# Substitution notebook: a designed minibinder against a ferritin family protein

The target was a ferritin family protein from a Syntrophomonadaceae bacterium.

Target sequence: MGWSTLKFSGEEIIEIALQMEESGKLFYETALPLAESDKLKEMLAYLAKEEEKHYQTFLSLGEQLKYQVRPNESYAGEYEDYVKSLIDSHIFKLTEVEDLVKEIKKDRDIIRFAINFEKDSIAIFQEFRNASNKEGAEILEKLINEEKEHIKKISQFFHSM
Starting binder sequence: MLSREEKIEKVEEEMARIIEENPGNTKKIVKEFKKLIKKVPNSKIYLRFRIKSYLMAYLLERKR

Predicted starting complex, target first:
Amino acid sequence: MGWSTLKFSGEEIIEIALQMEESGKLFYETALPLAESDKLKEMLAYLAKEEEKHYQTFLSLGEQLKYQVRPNESYAGEYEDYVKSLIDSHIFKLTEVEDLVKEIKKDRDIIRFAINFEKDSIAIFQEFRNASNKEGAEILEKLINEEKEHIKKISQFFHSM
Amino acid sequence: MLSREEKIEKVEEEMARIIEENPGNTKKIVKEFKKLIKKVPNSKIYLRFRIKSYLMAYLLERKR
């Protein structure tokens, strides 16, 4: 019952987004020395920089719109439950950290995690956009499009292996 | 009420203390981080992300 009654405030949405971006950045930075391919190392460095830019964007958005960002009231209840389920389904949330680390043995494992991390984050950011006012939605749409470009880069690299 | 930054700082201080008090003892550090995650209320999901992220980074660095 704890999850089903939780409301997402604009502040909470921003906090979750910030921590998702930081989690991605930390993964890319710490996976980089484990990578064997120099091309993968370069892509991980690039993705870490991109996540840092997104972190700063969310930080600025949170400071500017802290008291103006409102969830869409028509999405209360059922929608909140859905969004919580998406967050619980995020690969970083689903996977025990020890198991995640143990499964990373080859470059292909790093790439697989990266793709799924970006996909799960996009799904959550899309729902945050749906819950945001016009200004928040515009910023989130830009960030979502950038995350989609990351998936394209990662996928292209994966197929070139 | 603690601000977002103060809540994050408090968790970071605890993580640093756990690592500092258990140098090289990965099993103990993992155990203590898991206890810390359990202490975070479900309503503060962003703090759980942060703790898991730092544990992940710690463990990945140990693989090298």
């Amino acid at each position: 019952m704890g999850w089903s009654t939780l409301k997402f405030s604009g502040e909470e949405i921003i906090e979750i987004a910030l921590q998702m971006e930081e989690s991605g950045k930390l993964f890319y930075e710490t996976a980089l020395p484990l990578a064997e391919s120099d091309k993968l190392k370069e892509m991980l460095a690039y993705l870490a920089k991109e996540e840092e830019k997104h972190y700063q964007t969310f930080l600025s958005l949170g400071e500017q719109l802290k008291y103006q960002v409102r969830p869409n009231e028509s999405y209360a209840g059922e929608y909140e439950d859905y969004v919580k389920s998406l967050i619980d389904s995020h690969i970083f949330k689903l996977t025990e950290v020890e198991d995640l680390v143990k499964e990373i043995k080859k470059d292909r494992d790093i790439i697989r995690f990266a793709i799924n991390f970006e996909k799960d984050s996009i799904a959550i950011f899309q729902e945050f956009r749906n819950a945001s006012n016009k200004e928040g939605a515009e910023i989130l749409e830009k960030l979502i499009n950038e995350e989609k470009e990351h998936i394209k880069k990662i996928s292209q690299f994966f197929h070139s292996m | 009420m603690l601000s977002r930054e103060e809540k994050i700082e408090k968790v970071e201080e605890e993580m640093a203390r756990i690592i500092e008090e258990n140098p090289g003892n990965t099993k103990k550090i993992v155990k203590e981080f898991k206890k810390l995650i359990k202490k975070v209320p479900n309503s503060k999901i962003y703090l759980r992300f942060r703790i898991k992220s730092y544990l992940m980074a710690y463990l990945l660095e140990r693989k090298r």

Structures and outcomes here were all computed, not measured: they are what a structure prediction model expects, and real binding may differ.

1. The first variant combined leucine 59 to phenylalanine and leucine 60 to lysine, neighbors on the binder's third helix. Leu59 had packed against the target's Val97, Glu98 and Val101, and Leu60 against its Phe27, Thr30, Leu34 and Val101. The thing to know about this pair was that it was predicted to weaken the interaction with the target greatly, so the starting design remained the running best. The model settled on no reliable placement for either new side chain. Lysine 60 probably fared poorly because it brought a charge to a largely nonpolar pocket, though the share due to Phe59 is unknown.

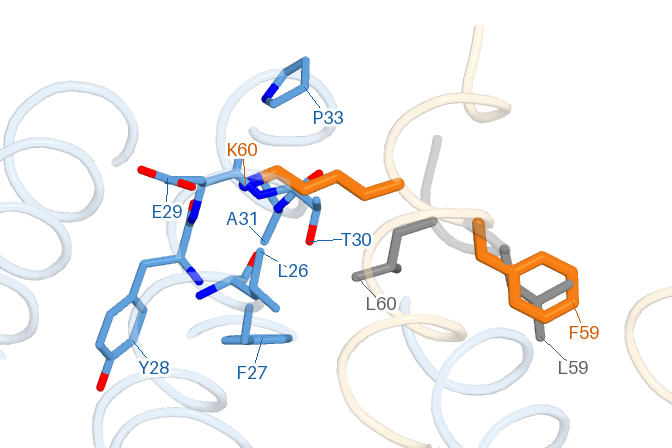
Close-up of leucine 60 to lysine and leucine 59 to phenylalanine, with the variant laid onto the earlier design's pose: old side chains gray, new ones orange, and target residues including Phe27, Thr30 and Leu34 blue. The close-ups each come from a single predicted structure, whose polar contacts are dashed; some don't hold up in repeat predictions, and the text doesn't count them.

2. Next came isoleucine 45 to tyrosine and methionine 56 to leucine, both on helix 3. Ile45 had packed on the target's Ile87, and Met56 on its Phe27, Phe92 and Leu100. In silico, the variant's affinity was on par with the running best, which was kept. Tyr45 now reached the target's Phe8, Ile16, Lys84, Ile87 and Lys93, while Leu56 touched Phe92, Val97 and Leu100. Leucine is nonpolar like methionine, which may be why position 56 took the change quietly; the wider reach of Tyr45 brought no predicted gain here.

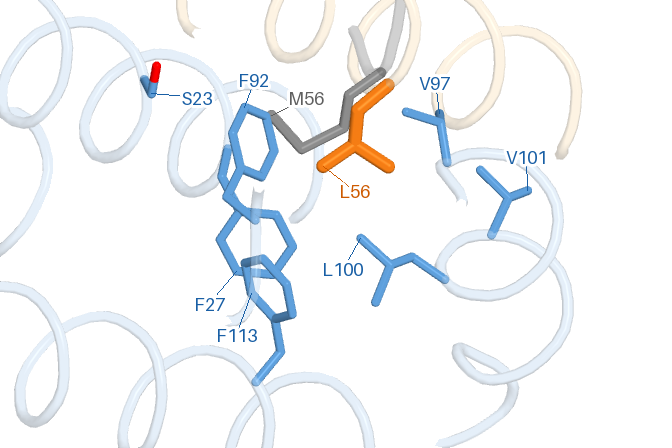
Close-up of methionine 56 to leucine, with target residues including Phe27, Phe92, Val97 and Leu100.

3. This variant carried serine 53 to proline, leucine 55 to isoleucine and glutamate 61 to tyrosine, all on helix 3. Ser53 had hydrogen-bonded to the target's Ser23 and packed on it, Leu55 had packed on Val97, and Glu61 had no lasting target contact. Against the target, the trio was predicted to make for a much worse binder, and the running best stood. None of the new side chains had a trustworthy modelled position. Proline is a likely culprit, since it disrupts helices and cannot replace serine's hydroxyl, but the three changes were not separated.

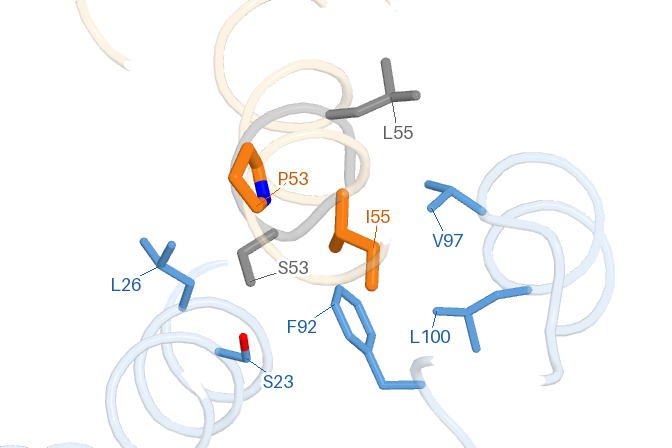
Close-up of leucine 55 to isoleucine and serine 53 to proline, with the variant laid onto the earlier design's pose and target residues including Ser23, Leu26, Phe92 and Val97.

4. Glutamate 5 to aspartate, on helix 1, was paired with serine 43 to leucine, in the loop before helix 3. Glu5 had sat near the target's Glu63, a like charge, and Ser43 had only grazed Leu6 and Glu12. With the running best as the baseline, the pair was predicted to lower affinity for the target by a wide margin, and it was not adopted. Neither new residue could be placed with confidence. Aspartate keeps the same charge as glutamate, and the contacts at both sites were slight, so they do not explain so large a drop.

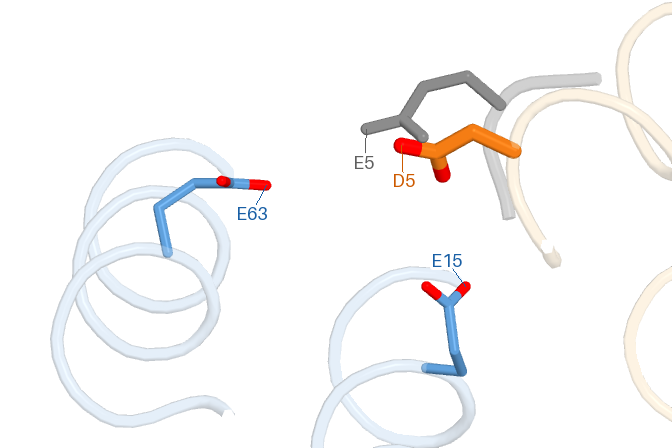
Close-up of glutamate 5 to aspartate, with the variant laid onto the earlier design's pose and the target's Glu15 and Glu63.

5. Three substitutions came together: arginine 4 to tyrosine on helix 1, and isoleucine 45 to tyrosine with tyrosine 46 to alanine on helix 3. Arg4 had formed a salt bridge with the target's Glu15 and packed on it, Ile45 had packed on Ile87, and Tyr46 on Glu15 and Gln19. I'd call the combination a predicted winner for binding the target, by a plain margin, and it became the running best. Tyr4 and Ala46 both still packed on Glu15, while Tyr45 covered Phe8, Ile16, Lys84 and Ile87. The broad aromatic side chain at 45 may have helped, but the same substitution gave no gain in the second variant, so the credit stays shared.

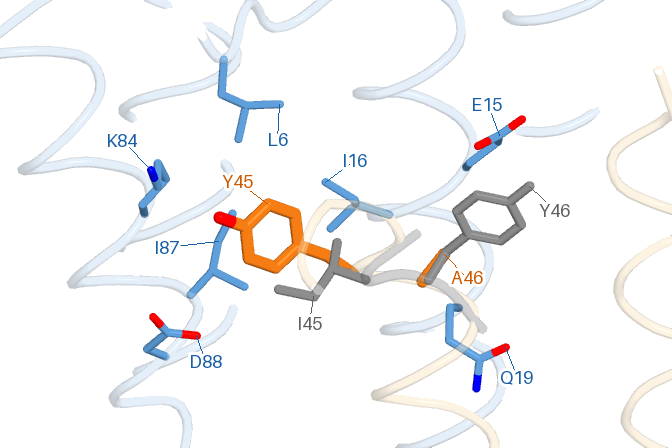
Close-up of isoleucine 45 to tyrosine and tyrosine 46 to alanine, with target residues including Glu15, Ile16, Gln19, Lys84 and Ile87.

6. Four helix 3 substitutions followed: tyrosine 45 to histidine, alanine 46 to arginine, phenylalanine 49 to tyrosine and leucine 60 to isoleucine. Tyr45 and Ala46 had the contacts just described; Phe49 had packed on the target's Gln19, Ile87, His90, Phe92 and Lys93, and Leu60 on Phe27, Thr30, Leu34 and Val101. The thing to know about this set was that it was predicted to weaken the interaction with the target severely, so the running best was unchanged. The whole modelled pose shifted. His45 hydrogen-bonded to Glu15, Arg46 formed salt bridges with Glu22 and Glu52 but lay near the like-charged Lys25, Tyr49 hydrogen-bonded to Glu29, and Ile60 kept only Leu34 and Val101. Tyr4 lost Glu15, and Arg50 lost Gln19. The new polar contacts apparently did not repay the nonpolar packing given up.

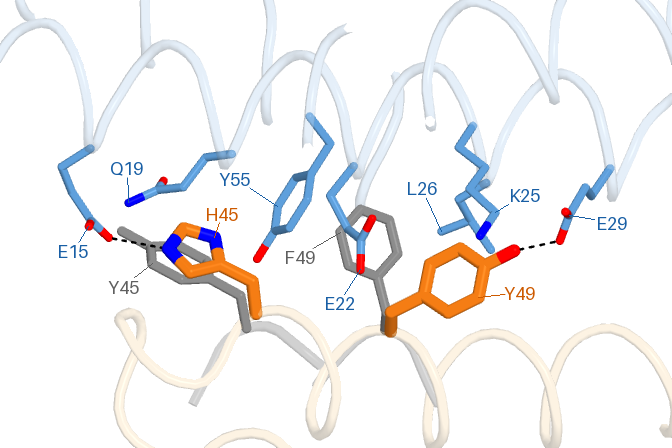
Close-up of tyrosine 45 to histidine and phenylalanine 49 to tyrosine, with the old binder laid onto the new pose and target residues including Glu15, Glu22, Lys25 and Glu29.

7. Helix 3 was changed at three places: arginine 50 to tyrosine, methionine 56 to leucine and glutamate 61 to lysine. Arg50 had hydrogen-bonded to the target's Gln19 and packed on it, Met56 had packed on Phe27 and Phe92, and Glu61 had merely brushed Thr30. In silico, the variant's affinity declined sharply relative to the running best, which stayed in place. Tyr50 still packed on Gln19 but without the hydrogen bond, Leu56 touched Phe92 and Val97, and Lys61 met Thr30 as lightly as before. Tyr45 also lost Lys84. These modest changes in contact do not account for the size of the drop.

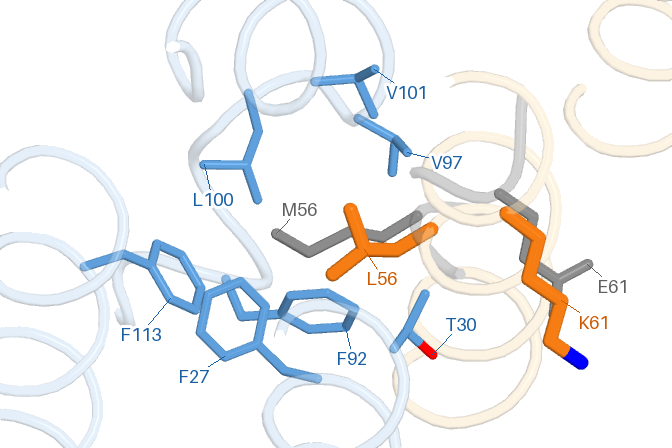
Close-up of methionine 56 to leucine and glutamate 61 to lysine, with target residues including Phe27, Thr30, Phe92 and Val97.

8. Four sites changed: isoleucine 8 to lysine on helix 1, arginine 50 to tyrosine and lysine 52 to serine on helix 3, and arginine 64 to glutamine at the C-terminal end. Ile8 had no lasting target contact. Arg50 had bonded to and packed on the target's Gln19; Lys52 had packed on Phe92 and Val97, its side chain hydrogen-bonding to the backbone of Phe92 and Lys93; Arg64 had packed on Pro33. Against the target, the set was predicted to make for a plainly better binder, and it became the running best. Lys8 gained a salt bridge with Glu22 and a hydrogen bond to Gln19. Tyr50 packed on Gln19, Ser52 hydrogen-bonded to the backbone of Phe92 and Leu94, and Gln64 reached Leu34 as well as Pro33. Elsewhere, Tyr4 gained a hydrogen bond to Gln19, Ile37 packing on Leu94, and Ala46 packing on Ile16. Opposite charges at Lys8 and Glu22 offer a sensible partial explanation, though no single change was isolated.

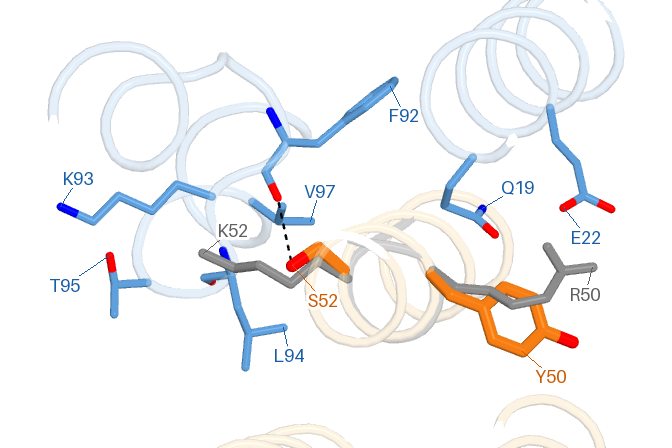
Close-up of lysine 52 to serine and arginine 50 to tyrosine, with target residues including Gln19, Phe92, Lys93 and Leu94.

9. Tyrosine 4 to phenylalanine on helix 1 joined alanine 46 to phenylalanine, serine 53 to leucine and leucine 55 to alanine on helix 3. Tyr4 had packed on the target's Glu15 and hydrogen-bonded to Gln19; Ala46 had packed on Glu15 and Ile16, Ser53 had bonded to and packed on Ser23, and Leu55 had packed on Leu94. With the running best as the baseline, this set was predicted to lower affinity for the target by a large amount, and it was dropped. The model gave no dependable position for any of the four. One probable cost was at position 53, where leucine cannot supply a side-chain hydrogen bond to Ser23.

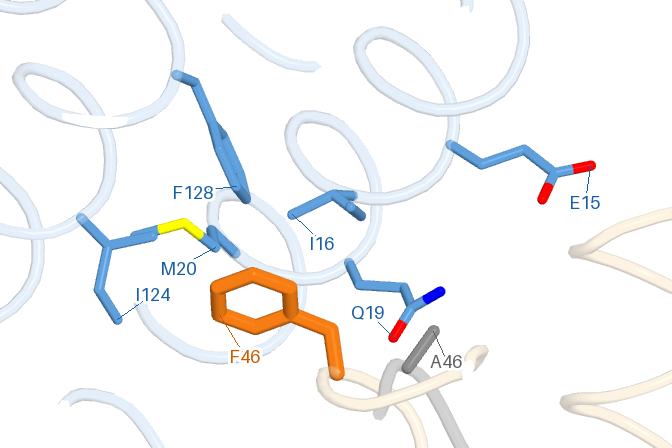
Close-up of alanine 46 to phenylalanine, with target residues including Glu15, Ile16, Gln19 and Met20.

10. Glutamate 5 to serine on helix 1 came with tyrosine 45 to arginine, tyrosine 50 to glutamate and leucine 60 to phenylalanine on helix 3. Glu5 had only skimmed the target's Tyr55. Tyr45 had packed on Ile16, Lys84 and Ile87, Tyr50 on Gln19, and Leu60 on Phe27, Thr30, Leu34 and Val101. I'd call the set a predicted loser for binding the target, and a heavy one; the running best held. No new side chain was placed reliably. Arginine at 45 would bring a positive charge toward Lys84, a plausible part of the trouble.

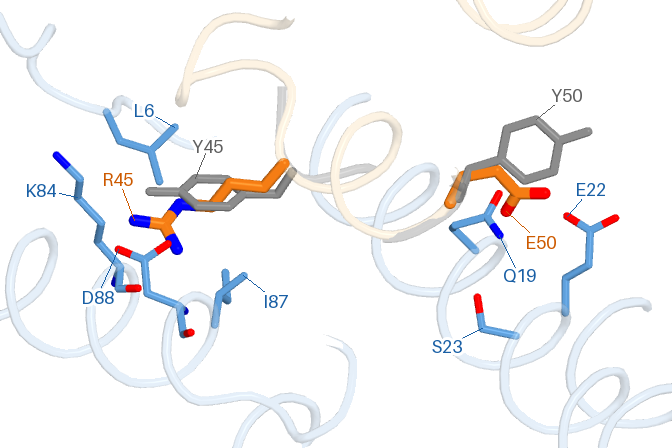
Close-up of tyrosine 45 to arginine and tyrosine 50 to glutamate, with the variant laid onto the earlier design's pose and target residues including Gln19, Glu22, Lys84 and Ile87.

11. This variant spread across all three helices: lysine 10 to isoleucine, lysine 28 to glutamate, tyrosine 54 to glutamine and methionine 56 to leucine. Lys10 and Lys28 had no lasting target contact, Tyr54 had grazed the target's Leu26, and Met56 had packed on Phe27, Phe92 and Val97. The thing to know about the set was that it was predicted to leave the interaction with the target about where it was, and the running best was retained. Ile10 and Glu28 stayed clear of the target, Gln54 still grazed Leu26, and Leu56 exchanged Phe27 for Phe113. Ser52 lost its packing on Phe92, and Lys63 lost Leu34. Three of the four sites had little contact to lose, which probably explains the flat result.

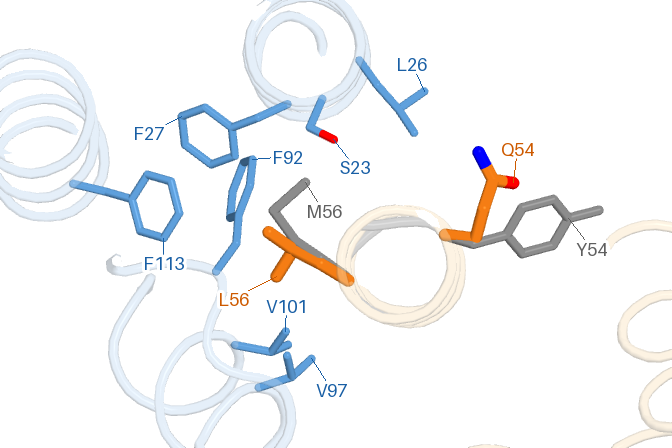
Close-up of methionine 56 to leucine and tyrosine 54 to glutamine, with target residues including Leu26, Phe27, Phe92, Val97 and Phe113.

12. Glutamate 5 to isoleucine, on helix 1, was tried with leucine 60 to tyrosine, on helix 3. Glu5 had scarcely met the target's Tyr55, whereas Leu60 had packed on Phe27, Thr30, Leu34 and Val101. In silico, the variant's affinity declined strongly relative to the running best, which was kept. Neither replacement had a well-determined position. Tyrosine is bulkier than leucine and carries a polar hydroxyl, so it may suit this mostly nonpolar pocket poorly; the part played by Ile5 is unresolved.

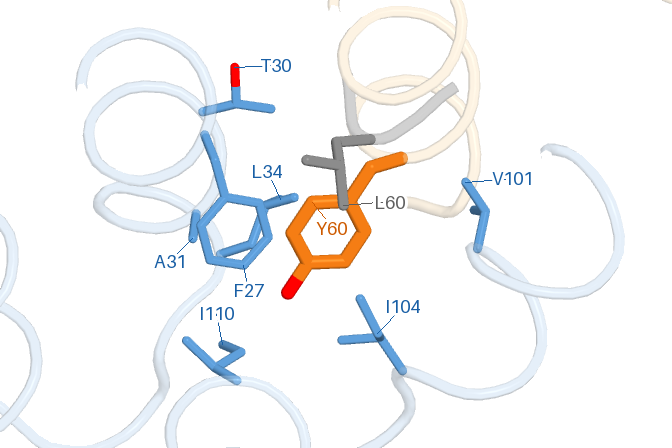
Close-up of leucine 60 to tyrosine, with target residues including Phe27, Thr30, Leu34 and Val101.

13. Two helix 3 positions changed: phenylalanine 49 to serine and lysine 63 to isoleucine. Phe49 had packed on the target's Ile16, Gln19, Met20, Ile87 and His90. Lys63 had packed on Leu34 and Val101, its side chain hydrogen-bonding to the backbone of Val101 and Ile104. Against the target, the pair was predicted to make for a far worse binder, and it was not carried forward. The model could not fix either new side chain in place. Serine offers much less nonpolar surface than phenylalanine, and isoleucine cannot make lysine's hydrogen bonds, so either loss could have contributed.

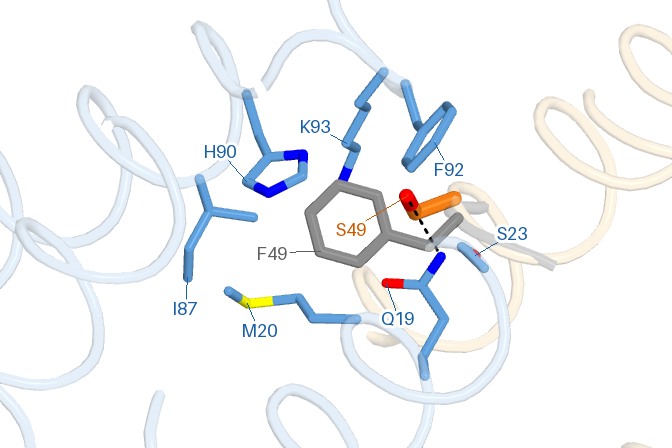
Close-up of phenylalanine 49 to serine, with target residues including Gln19, Met20, Ile87 and His90.

14. Tyrosine 4 to leucine on helix 1 was combined with phenylalanine 49 to isoleucine on helix 3. Tyr4 had packed on the target's Glu15 and hydrogen-bonded to Gln19; Phe49 had packed on Ile16, Gln19, Met20, Ile87 and His90. With the running best as the baseline, the pair was predicted to raise affinity for the target by a plain step, and it became the new running best. Leu4 kept Glu15 but lost the hydrogen bond, Ile49 packed on Gln19 and Phe92, and Ser52 gained Lys93. Isoleucine at least kept position 49 nonpolar, but fewer contacts overall do not explain the improvement.

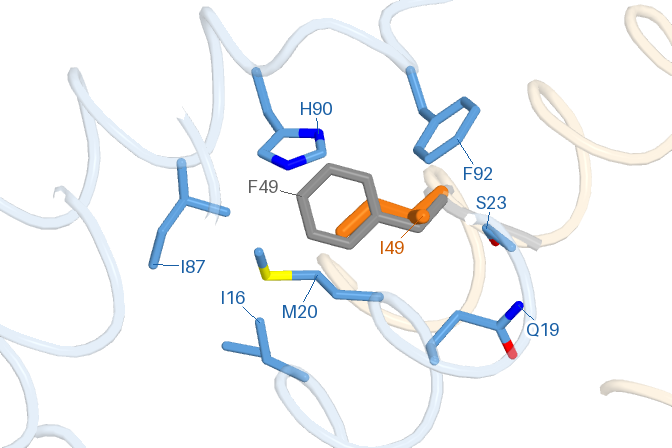
Close-up of phenylalanine 49 to isoleucine, with target residues including Ile16, Gln19, Met20, Ile87 and Phe92.

15. Leucine 4 to tyrosine and glutamate 5 to phenylalanine, on helix 1, were tried with glutamate 61 to lysine on helix 3. Leu4 had packed on the target's Glu15, Glu5 had no lasting contact, and Glu61 had lightly touched Thr30. I'd call the trio neutral for binding the target, as predicted, and the running best was unchanged. Tyr4 lost its contact, Phe5 found none, and Lys61 packed on Thr30. Leu55 gained Val97, and the Gln64 side chain hydrogen-bonded to the backbone of Thr30; Lys34 lost Leu94, Met56 lost Leu26, and Lys63 lost Ile104. These small gains and losses may simply have balanced.

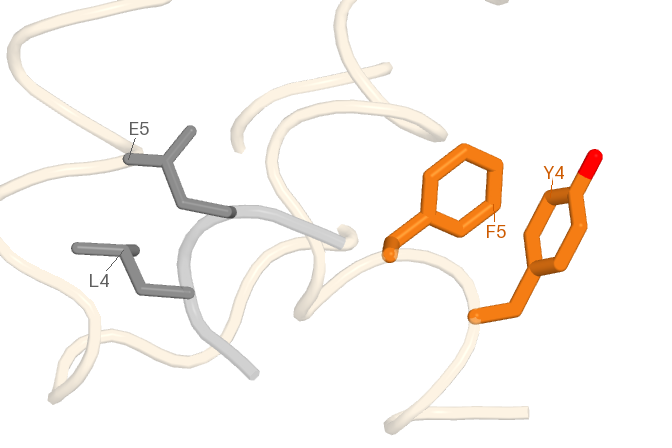
Close-up of leucine 4 to tyrosine and glutamate 5 to phenylalanine, with the old binder laid onto the new pose and no target residue close enough to be drawn.

16. Glutamate 5 to phenylalanine, on helix 1, returned with isoleucine 37 to tyrosine, on helix 2. Glu5 had no lasting target contact, while Ile37 had packed on the target's Leu94. The thing to know about this pair was that it was predicted to weaken the interaction with the target drastically, so the running best stood. Neither new side chain had a firm modelled position. Phe5 had just appeared in a neutral set, so suspicion falls on the larger, more polar Tyr37, without proof.

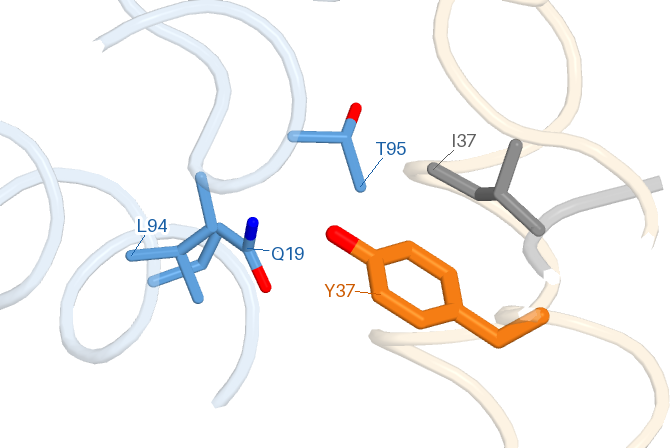
Close-up of isoleucine 37 to tyrosine, with the target's Gln19, Leu94 and Thr95.

17. Valine 30 to threonine, on helix 2, was paired with methionine 56 to leucine, on helix 3. The binder's Val30 had packed on the target's Glu98, and Met56 on Leu26, Phe27, Phe92 and Val97. In silico, the variant's affinity declined plainly relative to the running best, which was kept. The binder's Thr30 packed on Glu98 and added a hydrogen bond to it. Leu56 touched Phe92, Val97 and Phe113, Leu55 gained Val97, and Lys63 lost Leu34 and Ile104. The added hydrogen bond evidently did not offset the losses, perhaps because nonpolar packing shrank around Met56 and Lys63.

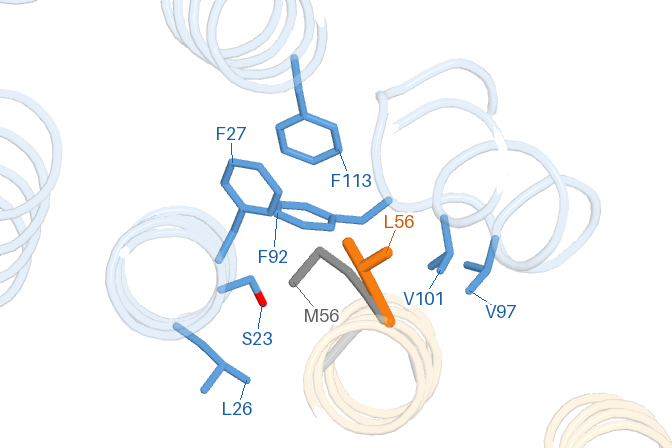
Close-up of methionine 56 to leucine, with target residues including Leu26, Phe27, Phe92, Val97 and Phe113.

18. Leucine 4 to phenylalanine and lysine 8 to alanine, on helix 1, joined tyrosine 45 to arginine and leucine 59 to methionine, on helix 3. Leu4 had packed on the target's Glu15; Lys8 had formed a salt bridge with Glu22 and a hydrogen bond to Gln19; Tyr45 had packed on Phe8, Ile16 and Ile87, and Leu59 on Glu98 and Val101. Against the target, the set was predicted to make for a much worse binder, and the running best was kept. All four replacements lacked a confident placement. Alanine has no charge to pair with Glu22, a likely cost, though the other changes may have mattered as much.

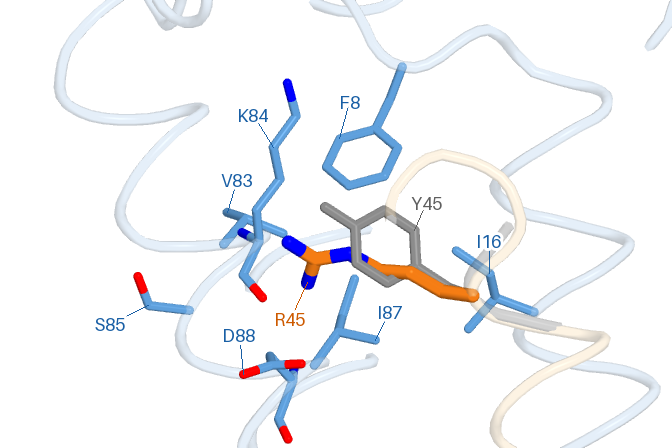
Close-up of tyrosine 45 to arginine, with the variant laid onto the earlier design's pose and target residues including Phe8, Ile16, Lys84 and Ile87.

The overall best was the fourteenth variant, predicted to bind far better than the starting design.

Final binder sequence: MLSLEEKKEKVEEEMARIIEENPGNTKKIVKEFKKLIKKVPNSKYALRIYISSYLMAYLLERKQ

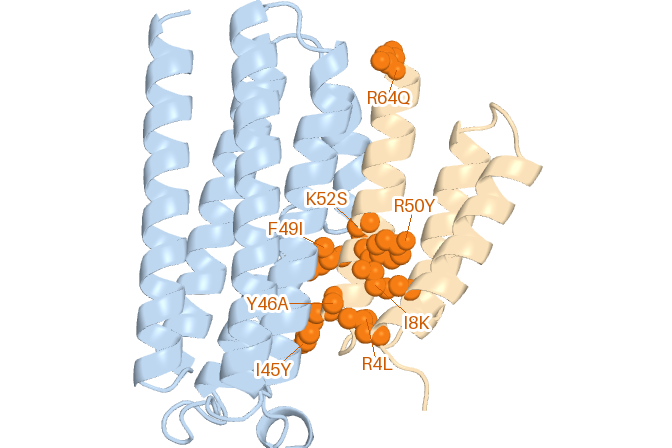
The whole final complex, with the target pale blue, the binder pale orange, and the side chains that differ from the start shown as orange spheres.

What this target wants from a binder, according to the predictions, is a mostly nonpolar third helix with a few well-placed polar groups. Leucine is favored at position 60, against the target's Phe27, Thr30, Leu34 and Val101: lysine, isoleucine, phenylalanine and tyrosine each appeared there only in sets that fell far behind. Leucine at 59 and 55 also looks worth keeping, on thinner evidence. Position 49 favors a nonpolar side chain, with isoleucine in the best design; serine and tyrosine came only with large losses. Position 45 suits tyrosine, while arginine and histidine are better avoided. Position 56 accepts methionine or leucine, though leucine's results were mixed.

The polar needs are specific. Lysine 8 suits the target's Glu22 and Gln19, serine 53 suits Ser23, and lysine 63 suits the backbone at Val101 and Ile104. Serine 52 and tyrosine 50 belong to the best design, but their separate worth was never isolated. Small alanine is favored at 46, where arginine and phenylalanine accompanied large drops. On helix 2, the predictions lean toward keeping valine 30 and isoleucine 37 nonpolar.

Position 4 was more permissive: arginine, tyrosine and leucine all appeared in workable designs. Positions with little target contact, such as 10, 28 and 54, offered no visible gain when changed. The main things to avoid are charge in the Leu60 pocket, proline within helix 3, and trading nonpolar packing for new polar contacts. Because nearly every substitution was tried in company, these are leanings, not isolated effects.